# Designing a nanobody against a PemK/MazF toxin

How can a binder pair with a surface rich in arginine and lysine while also covering the oily leucine, isoleucine and proline side chains among them? That is the problem posed by this site on a type II toxin-antitoxin system PemK/MazF family toxin from Planctomycetota. Every structure and outcome here is computed, and no binding has been measured.

Target sequence: MPSTTTCKTGDVVLVRFPFTDLTTHKRRPVLVVSPNEFSARHGDIVIVPLTSRAQGREFQLDKWREAGLINPTWLKALIATVAESLVEKRLGSLHPKDEGKVASVLGTLIEAKFIG

Starting nanobody: QVQLQESGGGLVQPGGSLRLSCAASGDIFNIYETGWYRQAPGHQRELVAVKRDNGDPTYTESVKGRFTISRDNARKMVYLQMNSLKPEDTAVYYCNAGVFREDGDDYVFYDYWGQGTQVTVSS

Predicted complex (target, then binder):
Amino acid sequence: MPSTTTCKTGDVVLVRFPFTDLTTHKRRPVLVVSPNEFSARHGDIVIVPLTSRAQGREFQLDKWREAGLINPTWLKALIATVAESLVEKRLGSLHPKDEGKVASVLGTLIEAKFIG
Amino acid sequence: QVQLQESGGGLVQPGGSLRLSCAASGDIFNIYETGWYRQAPGHQRELVAVKRDNGDPTYTESVKGRFTISRDNARKMVYLQMNSLKPEDTAVYYCNAGVFREDGDDYVFYDYWGQGTQVTVSS
Repeated sequence: MPSTTTCKTGDVVLVRFPFTDLTTHKRRPVLVVSPNEFSARHGDIVIVPLTSRAQGREFQLDKWREAGLINPTWLKALIATVAESLVEKRLGSLHPKDEGKVASVLGTLIEAKFIG
Repeated sequence: QVQLQESGGGLVQPGGSLRLSCAASGDIFNIYETGWYRQAPGHQRELVAVKRDNGDPTYTESVKGRFTISRDNARKMVYLQMNSLKPEDTAVYYCNAGVFREDGDDYVFYDYWGQGTQVTVSS
């Protein structure tokens, strides 16, 4: 089993994720947005990356410190599926007050008619 | 870039104490967490203790109650107080700092490591 770290919905974790060079992986903080059942069945997680560069206000976490981060943090308007085995460590979890920010990201990326 | 330098290792008898020190220098303003790892011959490097700036320390089970991690942020020092030492604690001990940095358009986590200091517990 390549992975030793198990993730839950809402966890803030570090993942090794390809950037511009497929032979080099940078470790990025990301938010897990997939249901626990998805990872149990597929061995994958769906993630939204986090950044300290300002984005839209609707993407800004109000409770970034409580989520295990040290700087003001935004969700990026980007979504990806990655293998759970790429998770290196858990930093914390999204605060409930910021759940609407996740909805804002998803609403930017996904047409409403494709959501059941 | 962060540089870490350990000191305080040595030979000690079972039941003894040692205090490891780690001096951090360089671009140290964005350190997320600091910690101590150890590696015995024939084993993988393992976590001993880690502390985030605003969090409680985390310890591997075999050292709880005997080891204490602490930080002096003003002096940029990290310490590991090791009491009630056992032969199983024999290892090279490494200081670690985890740092978030902007790297182009990315927000990236980097680990920095010291060169290690030997701790030997034997009668």

Residues are numbered sequentially along each chain, not by an antibody scheme. All edits are in the nanobody, mostly in its binding loops, CDR1 to CDR3. Each trial is compared with the incumbent, the best design so far.

## CDR1 and CDR3

Problem: What does Tyr32Lys/Glu102Tyr, spanning CDR1 and CDR3, do to the starting design?

Solution: It is predicted to weaken binding greatly. Tyr32 lies against target Ile70 and Leu91 and hydrogen-bonds to the Gly68 backbone, while Glu102 hydrogen-bonds to target Ser52. The variant has no reliable placement. Extra positive charge may suit this basic site poorly, but neither edit can be singled out.

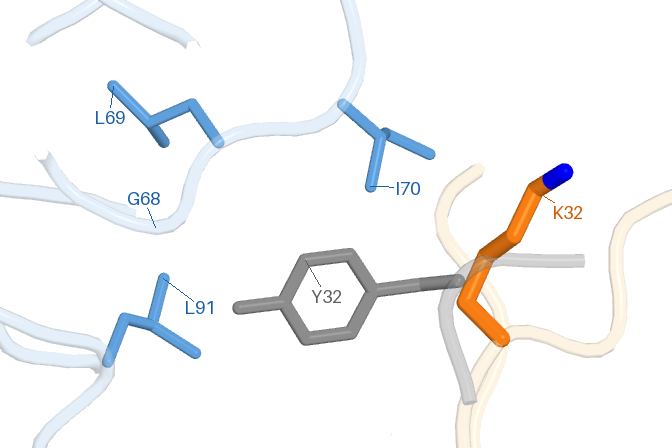
Tyr32Lys near target Gly68, Leu69, Ile70 and Leu91, with the old side chain gray, the new one orange and target residues blue. Throughout, dashed lines are the polar contacts of just the one model drawn; the text follows the consensus of the predictions, so the two can differ.

Problem: How does Asn30Tyr in CDR1 fare?

Solution: The edit is computed to be unfavorable. Asn30 only grazes target Ile70, and tyrosine only grazes Asn71. The ring finds no real partner, and binder Phe100 loses contact with target Leu91.

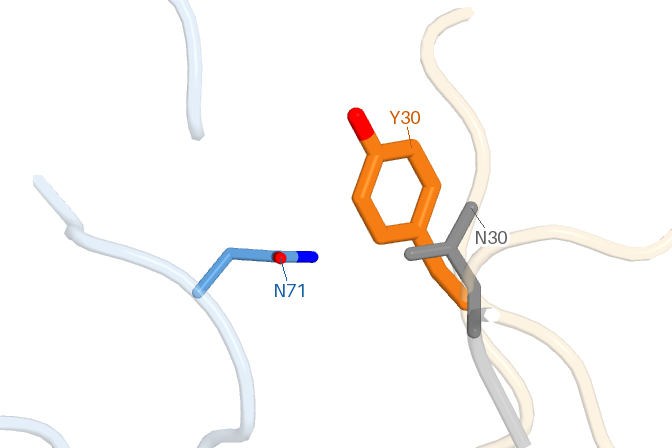
Asn30Tyr near target Asn71.

Problem: What follows from Val108Pro in CDR3?

Solution: It is predicted to be strongly deleterious. Val108 rests against target Lys26, whereas the proline variant cannot be placed with confidence. Proline's rigid backbone may disturb the neighboring Phe109, which pairs with the backbone of target Arg27.

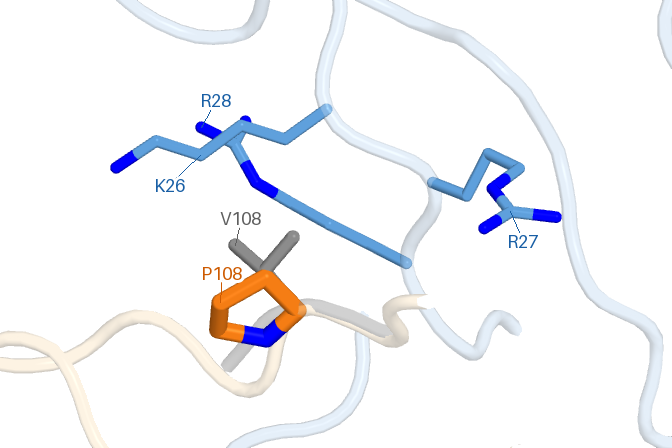
Val108Pro near target Lys26, Arg27 and Arg28.

Problem: What is the effect of Asp111Phe, further along CDR3?

Solution: Binding is predicted to weaken sharply. Asp111 forms a salt bridge with target Arg27, which an uncharged ring cannot replace. That loss is a plausible cause, though the model offers no dependable complex to inspect.

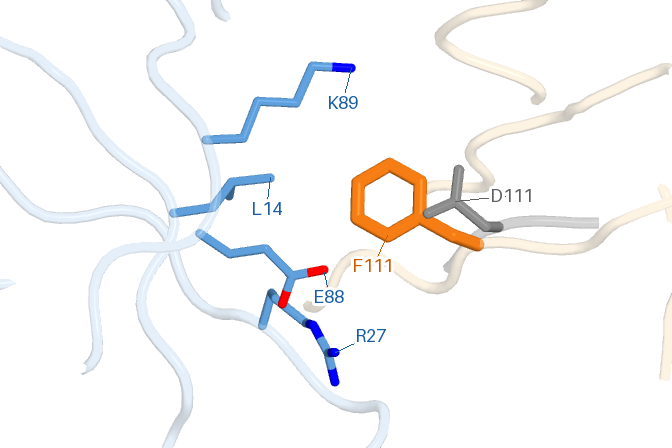
Asp111Phe near target Leu14, Arg27, Glu88 and Lys89.

## CDR2 and the target loop around Ile70

Problem: What does Asp53His in CDR2 do?

Solution: It is predicted to strengthen binding and joins the incumbent. Asp53 has no lasting contact, while histidine hydrogen-bonds to the target's Gly68 backbone and lies against Ile70. Binder Tyr32 gives up those same contacts, and Arg52 loses its hydrogen bond to the target's Leu91 backbone. A ring nevertheless seems to suit this loop better than a carboxylate.

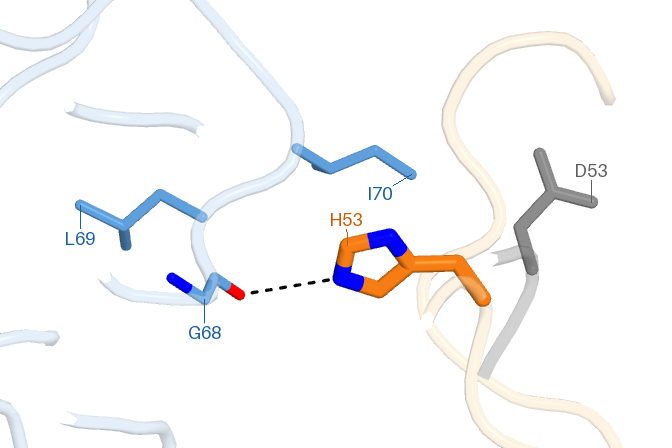
Asp53His near target Gly68, Leu69 and Ile70.

Problem: How does His53Phe/Tyr110Phe, in CDR2 and CDR3, compare?

Solution: The pair is predicted to be beneficial, and both edits are carried forward. Phe53 gives up histidine's hydrogen bond but spreads over target Arg65, Gly68, Leu69 and Ile70. Binder Tyr32 recovers its contacts with that loop, although Asn30 loses a hydrogen bond to target Asn71. Position 110 only brushes target Arg27 either way. The contacts point toward broader nonpolar coverage by Phe53, but neither edit is tested alone.

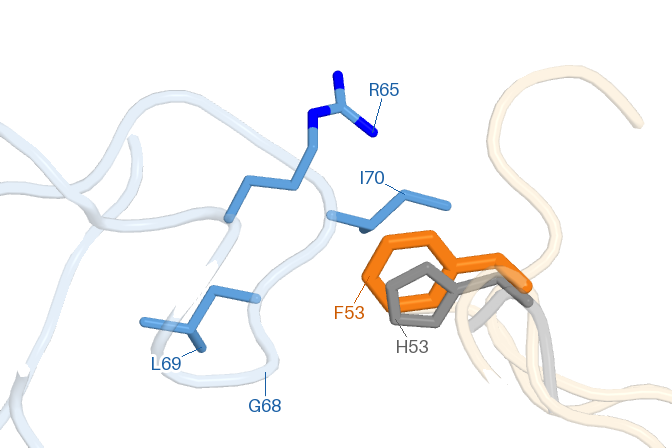
His53Phe near target Arg65, Gly68, Leu69 and Ile70.

## The aromatic residues of CDR3

Problem: What happens with Phe100Gln?

Solution: This edit is predicted to weaken binding. Phe100 covers target Leu14, Pro29 and Leu91, while glutamine instead hydrogen-bonds to Asn71. Several polar contacts come and go elsewhere, apparently without making up for the uncovered hydrophobic patch.

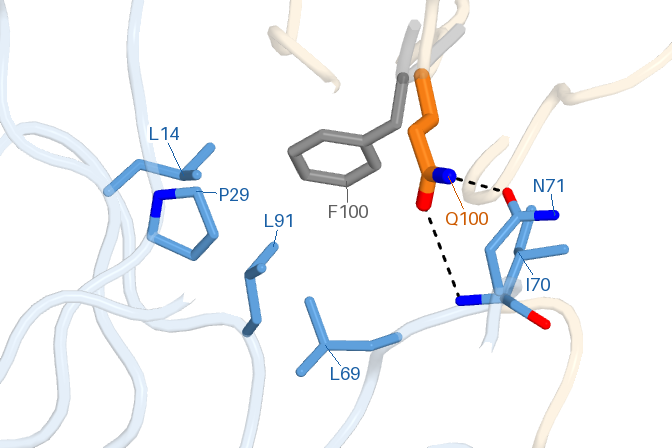
Phe100Gln near target Leu14, Pro29, Leu69, Ile70, Asn71 and Leu91.

Problem: What comes of Tyr107Phe/Phe109Tyr, which moves a hydroxyl between two rings?

Solution: The exchange is computed to be unfavorable. Phe107 stays against target Pro29, Thr51 and Ser52 but loses tyrosine's hydrogen bond to Asn71. Tyr109 remains on target Leu14 and Arg27, adds a hydrogen bond to Arg27, and trades nonpolar contact with Lys89 for another hydrogen bond. Binder Glu102 also loses its bond to target Ser52. This trial cannot divide the cost between the edits.

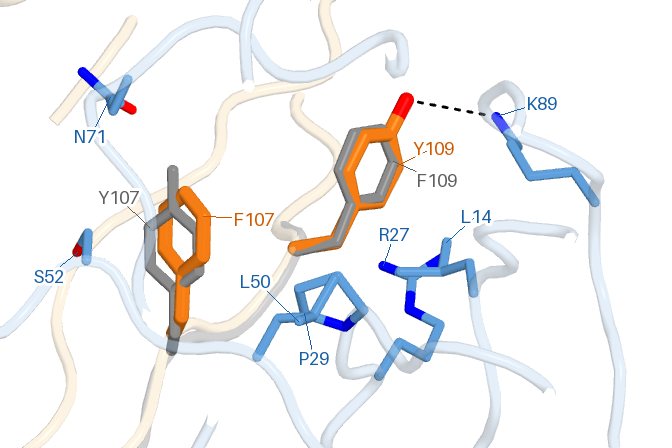
Tyr107Phe/Phe109Tyr near target Leu14, Arg27, Pro29, Leu50, Ser52, Asn71 and Lys89.

Problem: And Tyr107Phe by itself?

Solution: Alone, it is predicted to be deleterious. The ring keeps its neighbors, but the hydrogen bond to target Asn71 goes, as does binder Phe109's contact with target Lys89. The hydroxyl therefore appears to help anchor CDR3.

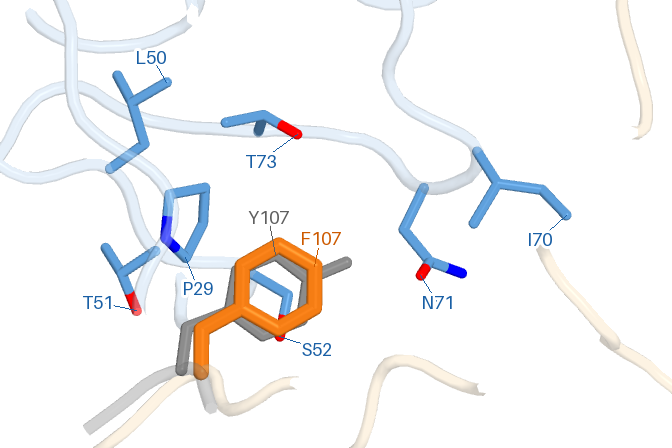
Tyr107Phe near target Pro29, Leu50, Thr51, Ser52, Ile70, Asn71 and Thr73.

Problem: How does Asn30Tyr/Phe109Tyr fare?

Solution: Weaker binding is predicted. Position 30 remains marginal beside target Ile70 and Asn71, and Tyr109 again exchanges packing for a hydrogen bond at target Lys89. Binder Arg52 slips off target Leu91. Since Asn30Tyr is unfavorable alone in the starting design, the loss need not come from Tyr109.

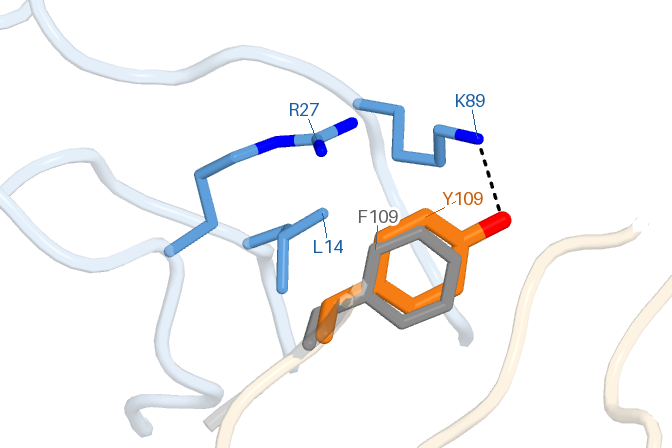
Phe109Tyr near target Leu14, Arg27 and Lys89.

## The target strand around Lys89 and its CDR3 neighbors

Problem: What does Arg52His/Tyr107Arg, in CDR2 and CDR3, do?

Solution: It is computed to be highly unfavorable. Binder Arg52 hydrogen-bonds to the target's Arg90 backbone and lies on Leu91, despite the like charge of nearby Lys89. The shorter histidine holds no contact. Arg107 keeps target Pro29 and Ser52 but swaps Thr51 and Asn71 for hydrogen bonds to Thr73 and the Pro72 backbone. Binder Asp105 and Asp106 gain contacts while Phe100 and Phe109 each lose one, suggesting that new polar links poorly replace the original fit.

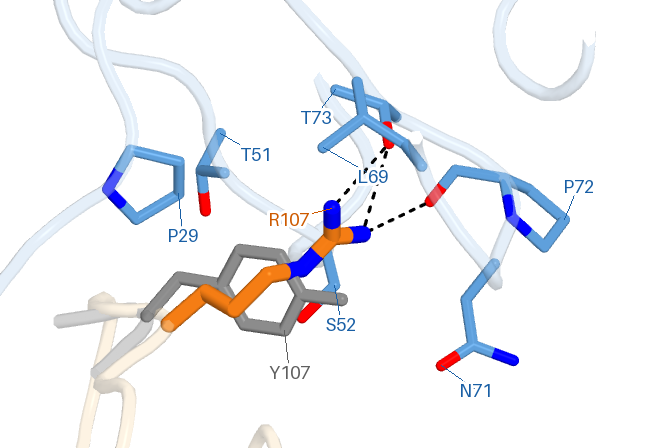
Tyr107Arg near target Pro29, Thr51, Ser52, Leu69, Asn71, Pro72 and Thr73.

Problem: What results from Glu33Asp/Gly98Leu, in CDR1 and CDR3?

Solution: The pair is predicted to weaken binding substantially. Asp33 preserves the salt bridge to target Lys89, and Leu98 reaches target Leu14, which glycine does not. However, the nanobody shifts. It gains some contacts, but Phe100 leaves Leu14, Phe53 leaves target Leu69, and Arg52 releases the target's Arg90 backbone. Crowding by leucine or the shorter reach of aspartate could be responsible.

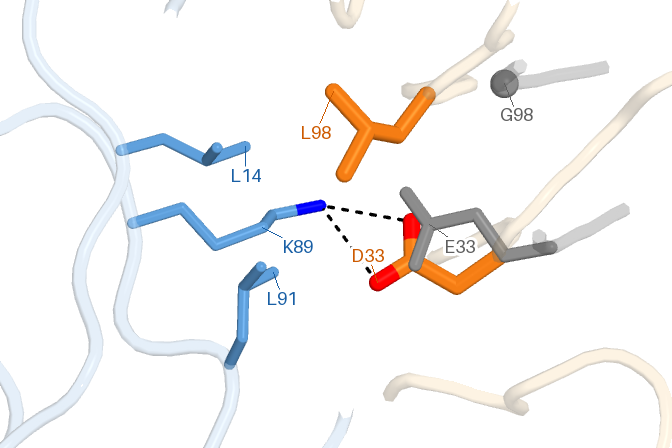
Glu33Asp/Gly98Leu near target Leu14, Lys89 and Leu91.

Problem: What about Tyr107Phe/Phe109Ser in CDR3?

Solution: It is predicted to be severely deleterious. Phe107 again lacks the bond to target Asn71. Ser109 keeps the backbone pairing with target Arg27 and still touches Leu14, but no longer lies against Arg27 or Lys89. Binder Asp106 and Val108 both lose target Lys26, despite gains elsewhere. The drop exceeds that of Tyr107Phe alone, suggesting that position 109 needs its bulk.

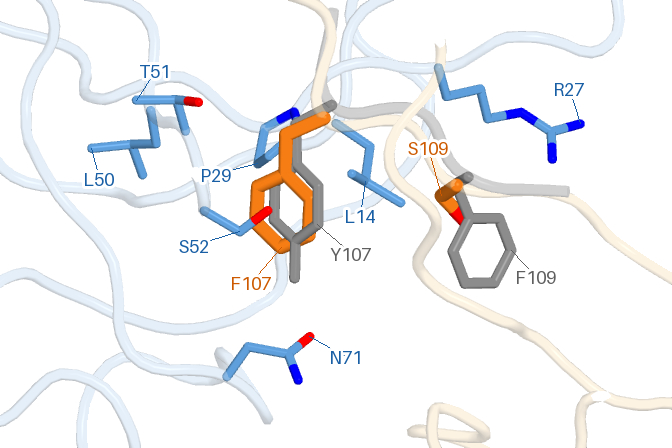
Tyr107Phe/Phe109Ser near target Leu14, Arg27, Pro29, Leu50, Thr51, Ser52 and Asn71.

Problem: How does Arg52Lys/Phe109Tyr compare?

Solution: A large weakening of binding is predicted. Lys52 keeps the charge but scarcely reaches target Arg90 and Leu91, while Tyr109 hydrogen-bonds to target Lys89 and Arg27. The other Tyr109 designs suffer less, which hints that arginine's reach and hydrogen bonding matter, although Arg52Lys is not isolated.

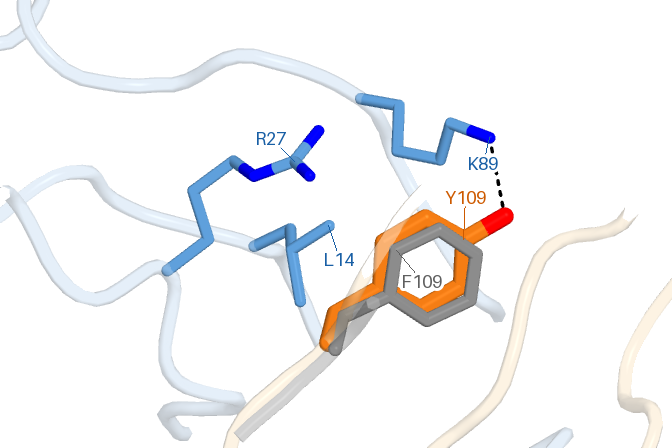
Phe109Tyr near target Leu14, Arg27 and Lys89.

## The edges of the interface

Problem: What is the effect of Gly55Gln in CDR2?

Solution: It is computed to be very unfavorable. Gly55 makes no steady contact, and glutamine merely skims target Leu91. Yet binder Tyr32 loses target Gly68 and Ile70, and Arg52 loses its bond to the target's Arg90 backbone. Glycine may permit a loop shape that glutamine disrupts.

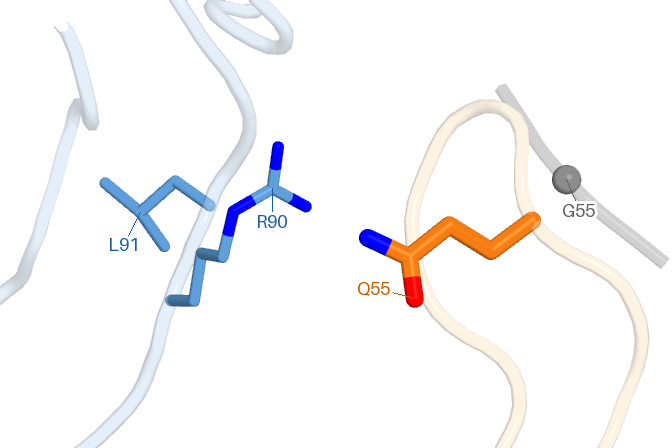
Gly55Gln near target Arg90 and Leu91.

Problem: What does Glu102His in CDR3 do?

Solution: It is predicted to be neutral, and the incumbent stays. Both side chains hydrogen-bond to target Ser52. Histidine forfeits the salt bridge to target Arg53 but lies against both residues, which seems an even trade.

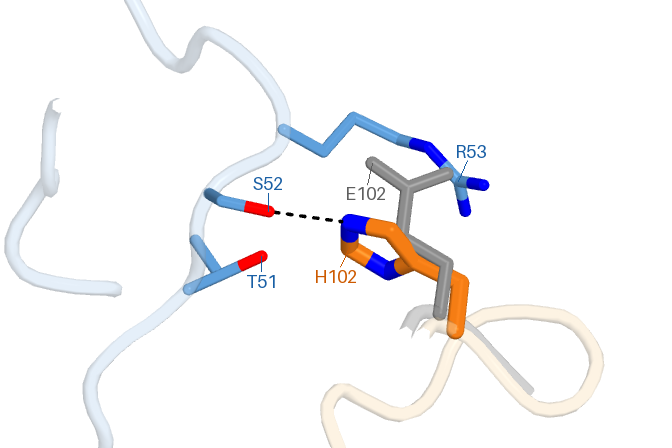
Glu102His near target Thr51, Ser52 and Arg53.

Problem: How does Tyr32Phe/Phe53Gln, in CDR1 and CDR2, fare?

Solution: The combination is predicted to be deleterious. Phe32 still covers target Ile70 and Leu91 but has no hydroxyl for the Gly68 backbone. Gln53 retains only target Ile70 from the ring's broad footprint. Binder Arg52 also leaves target Leu91, while Asp105 gains a hydrogen bond to target Lys76. Either edit could account for the loss.

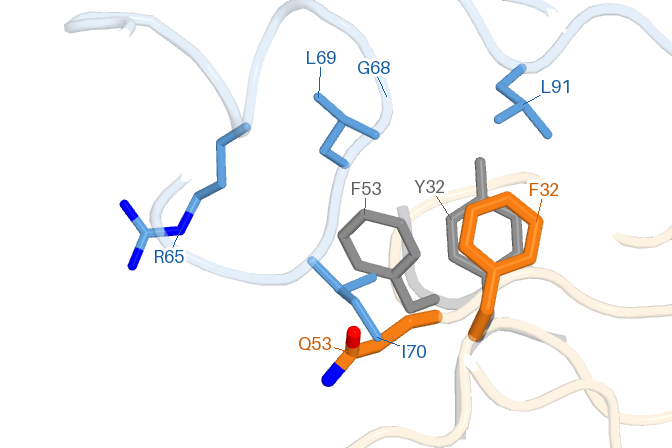
Tyr32Phe/Phe53Gln near target Arg65, Gly68, Leu69, Ile70 and Leu91.

## What this target wants

The best design carries Asp53Phe/Tyr110Phe. It has a confidently modelled interface and is predicted to bind far more strongly than the starting nanobody.

Final sequence: QVQLQESGGGLVQPGGSLRLSCAASGDIFNIYETGWYRQAPGHQRELVAVKRFNGDPTYTESVKGRFTISRDNARKMVYLQMNSLKPEDTAVYYCNAGVFREDGDDYVFFDYWGQGTQVTVSS

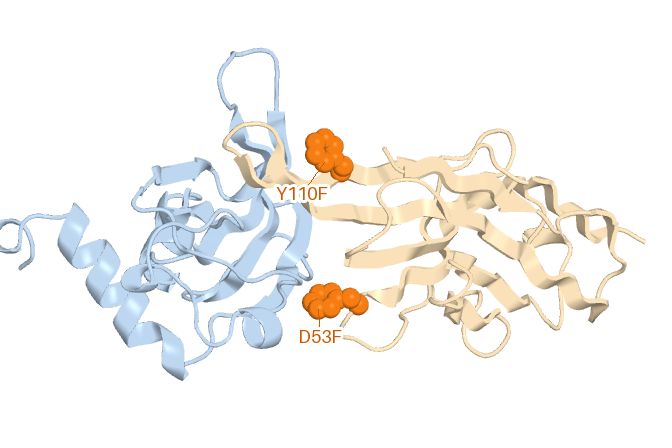
The final complex, with the target pale blue, the binder pale orange and side chains that differ from the start as orange spheres.

The predictions favor aromatic rings over the target's nonpolar surfaces: binder Phe53 on the stretch from Arg65 to Ile70, Phe100 on Leu14, Pro29 and Leu91, and Phe109 on Leu14, Arg27 and Lys89. They favor tyrosine where a ring can also hydrogen-bond, as binder Tyr107 does with target Asn71 and, with less direct evidence, Tyr32 does with Gly68. Binder Arg52 appears useful for reaching the target's Arg90 backbone.

Acidic binder residues meet the surrounding positive charges: Glu33 pairs with target Lys89, Asp103 and Asp106 with Lys26, Asp106 also with Arg28, Glu102 and Asp105 with Arg53, and Asp111 with Arg27. Of these, Asp111 has the clearest support, while position 102 accepts histidine equally well.

The predictions disfavor proline at binder position 108, tyrosine at 30, glutamine at 100 and serine at 109. They also favor leaving Gly55, and possibly Gly98, unchanged, since a new contact seems of little value when it unsettles the existing ones.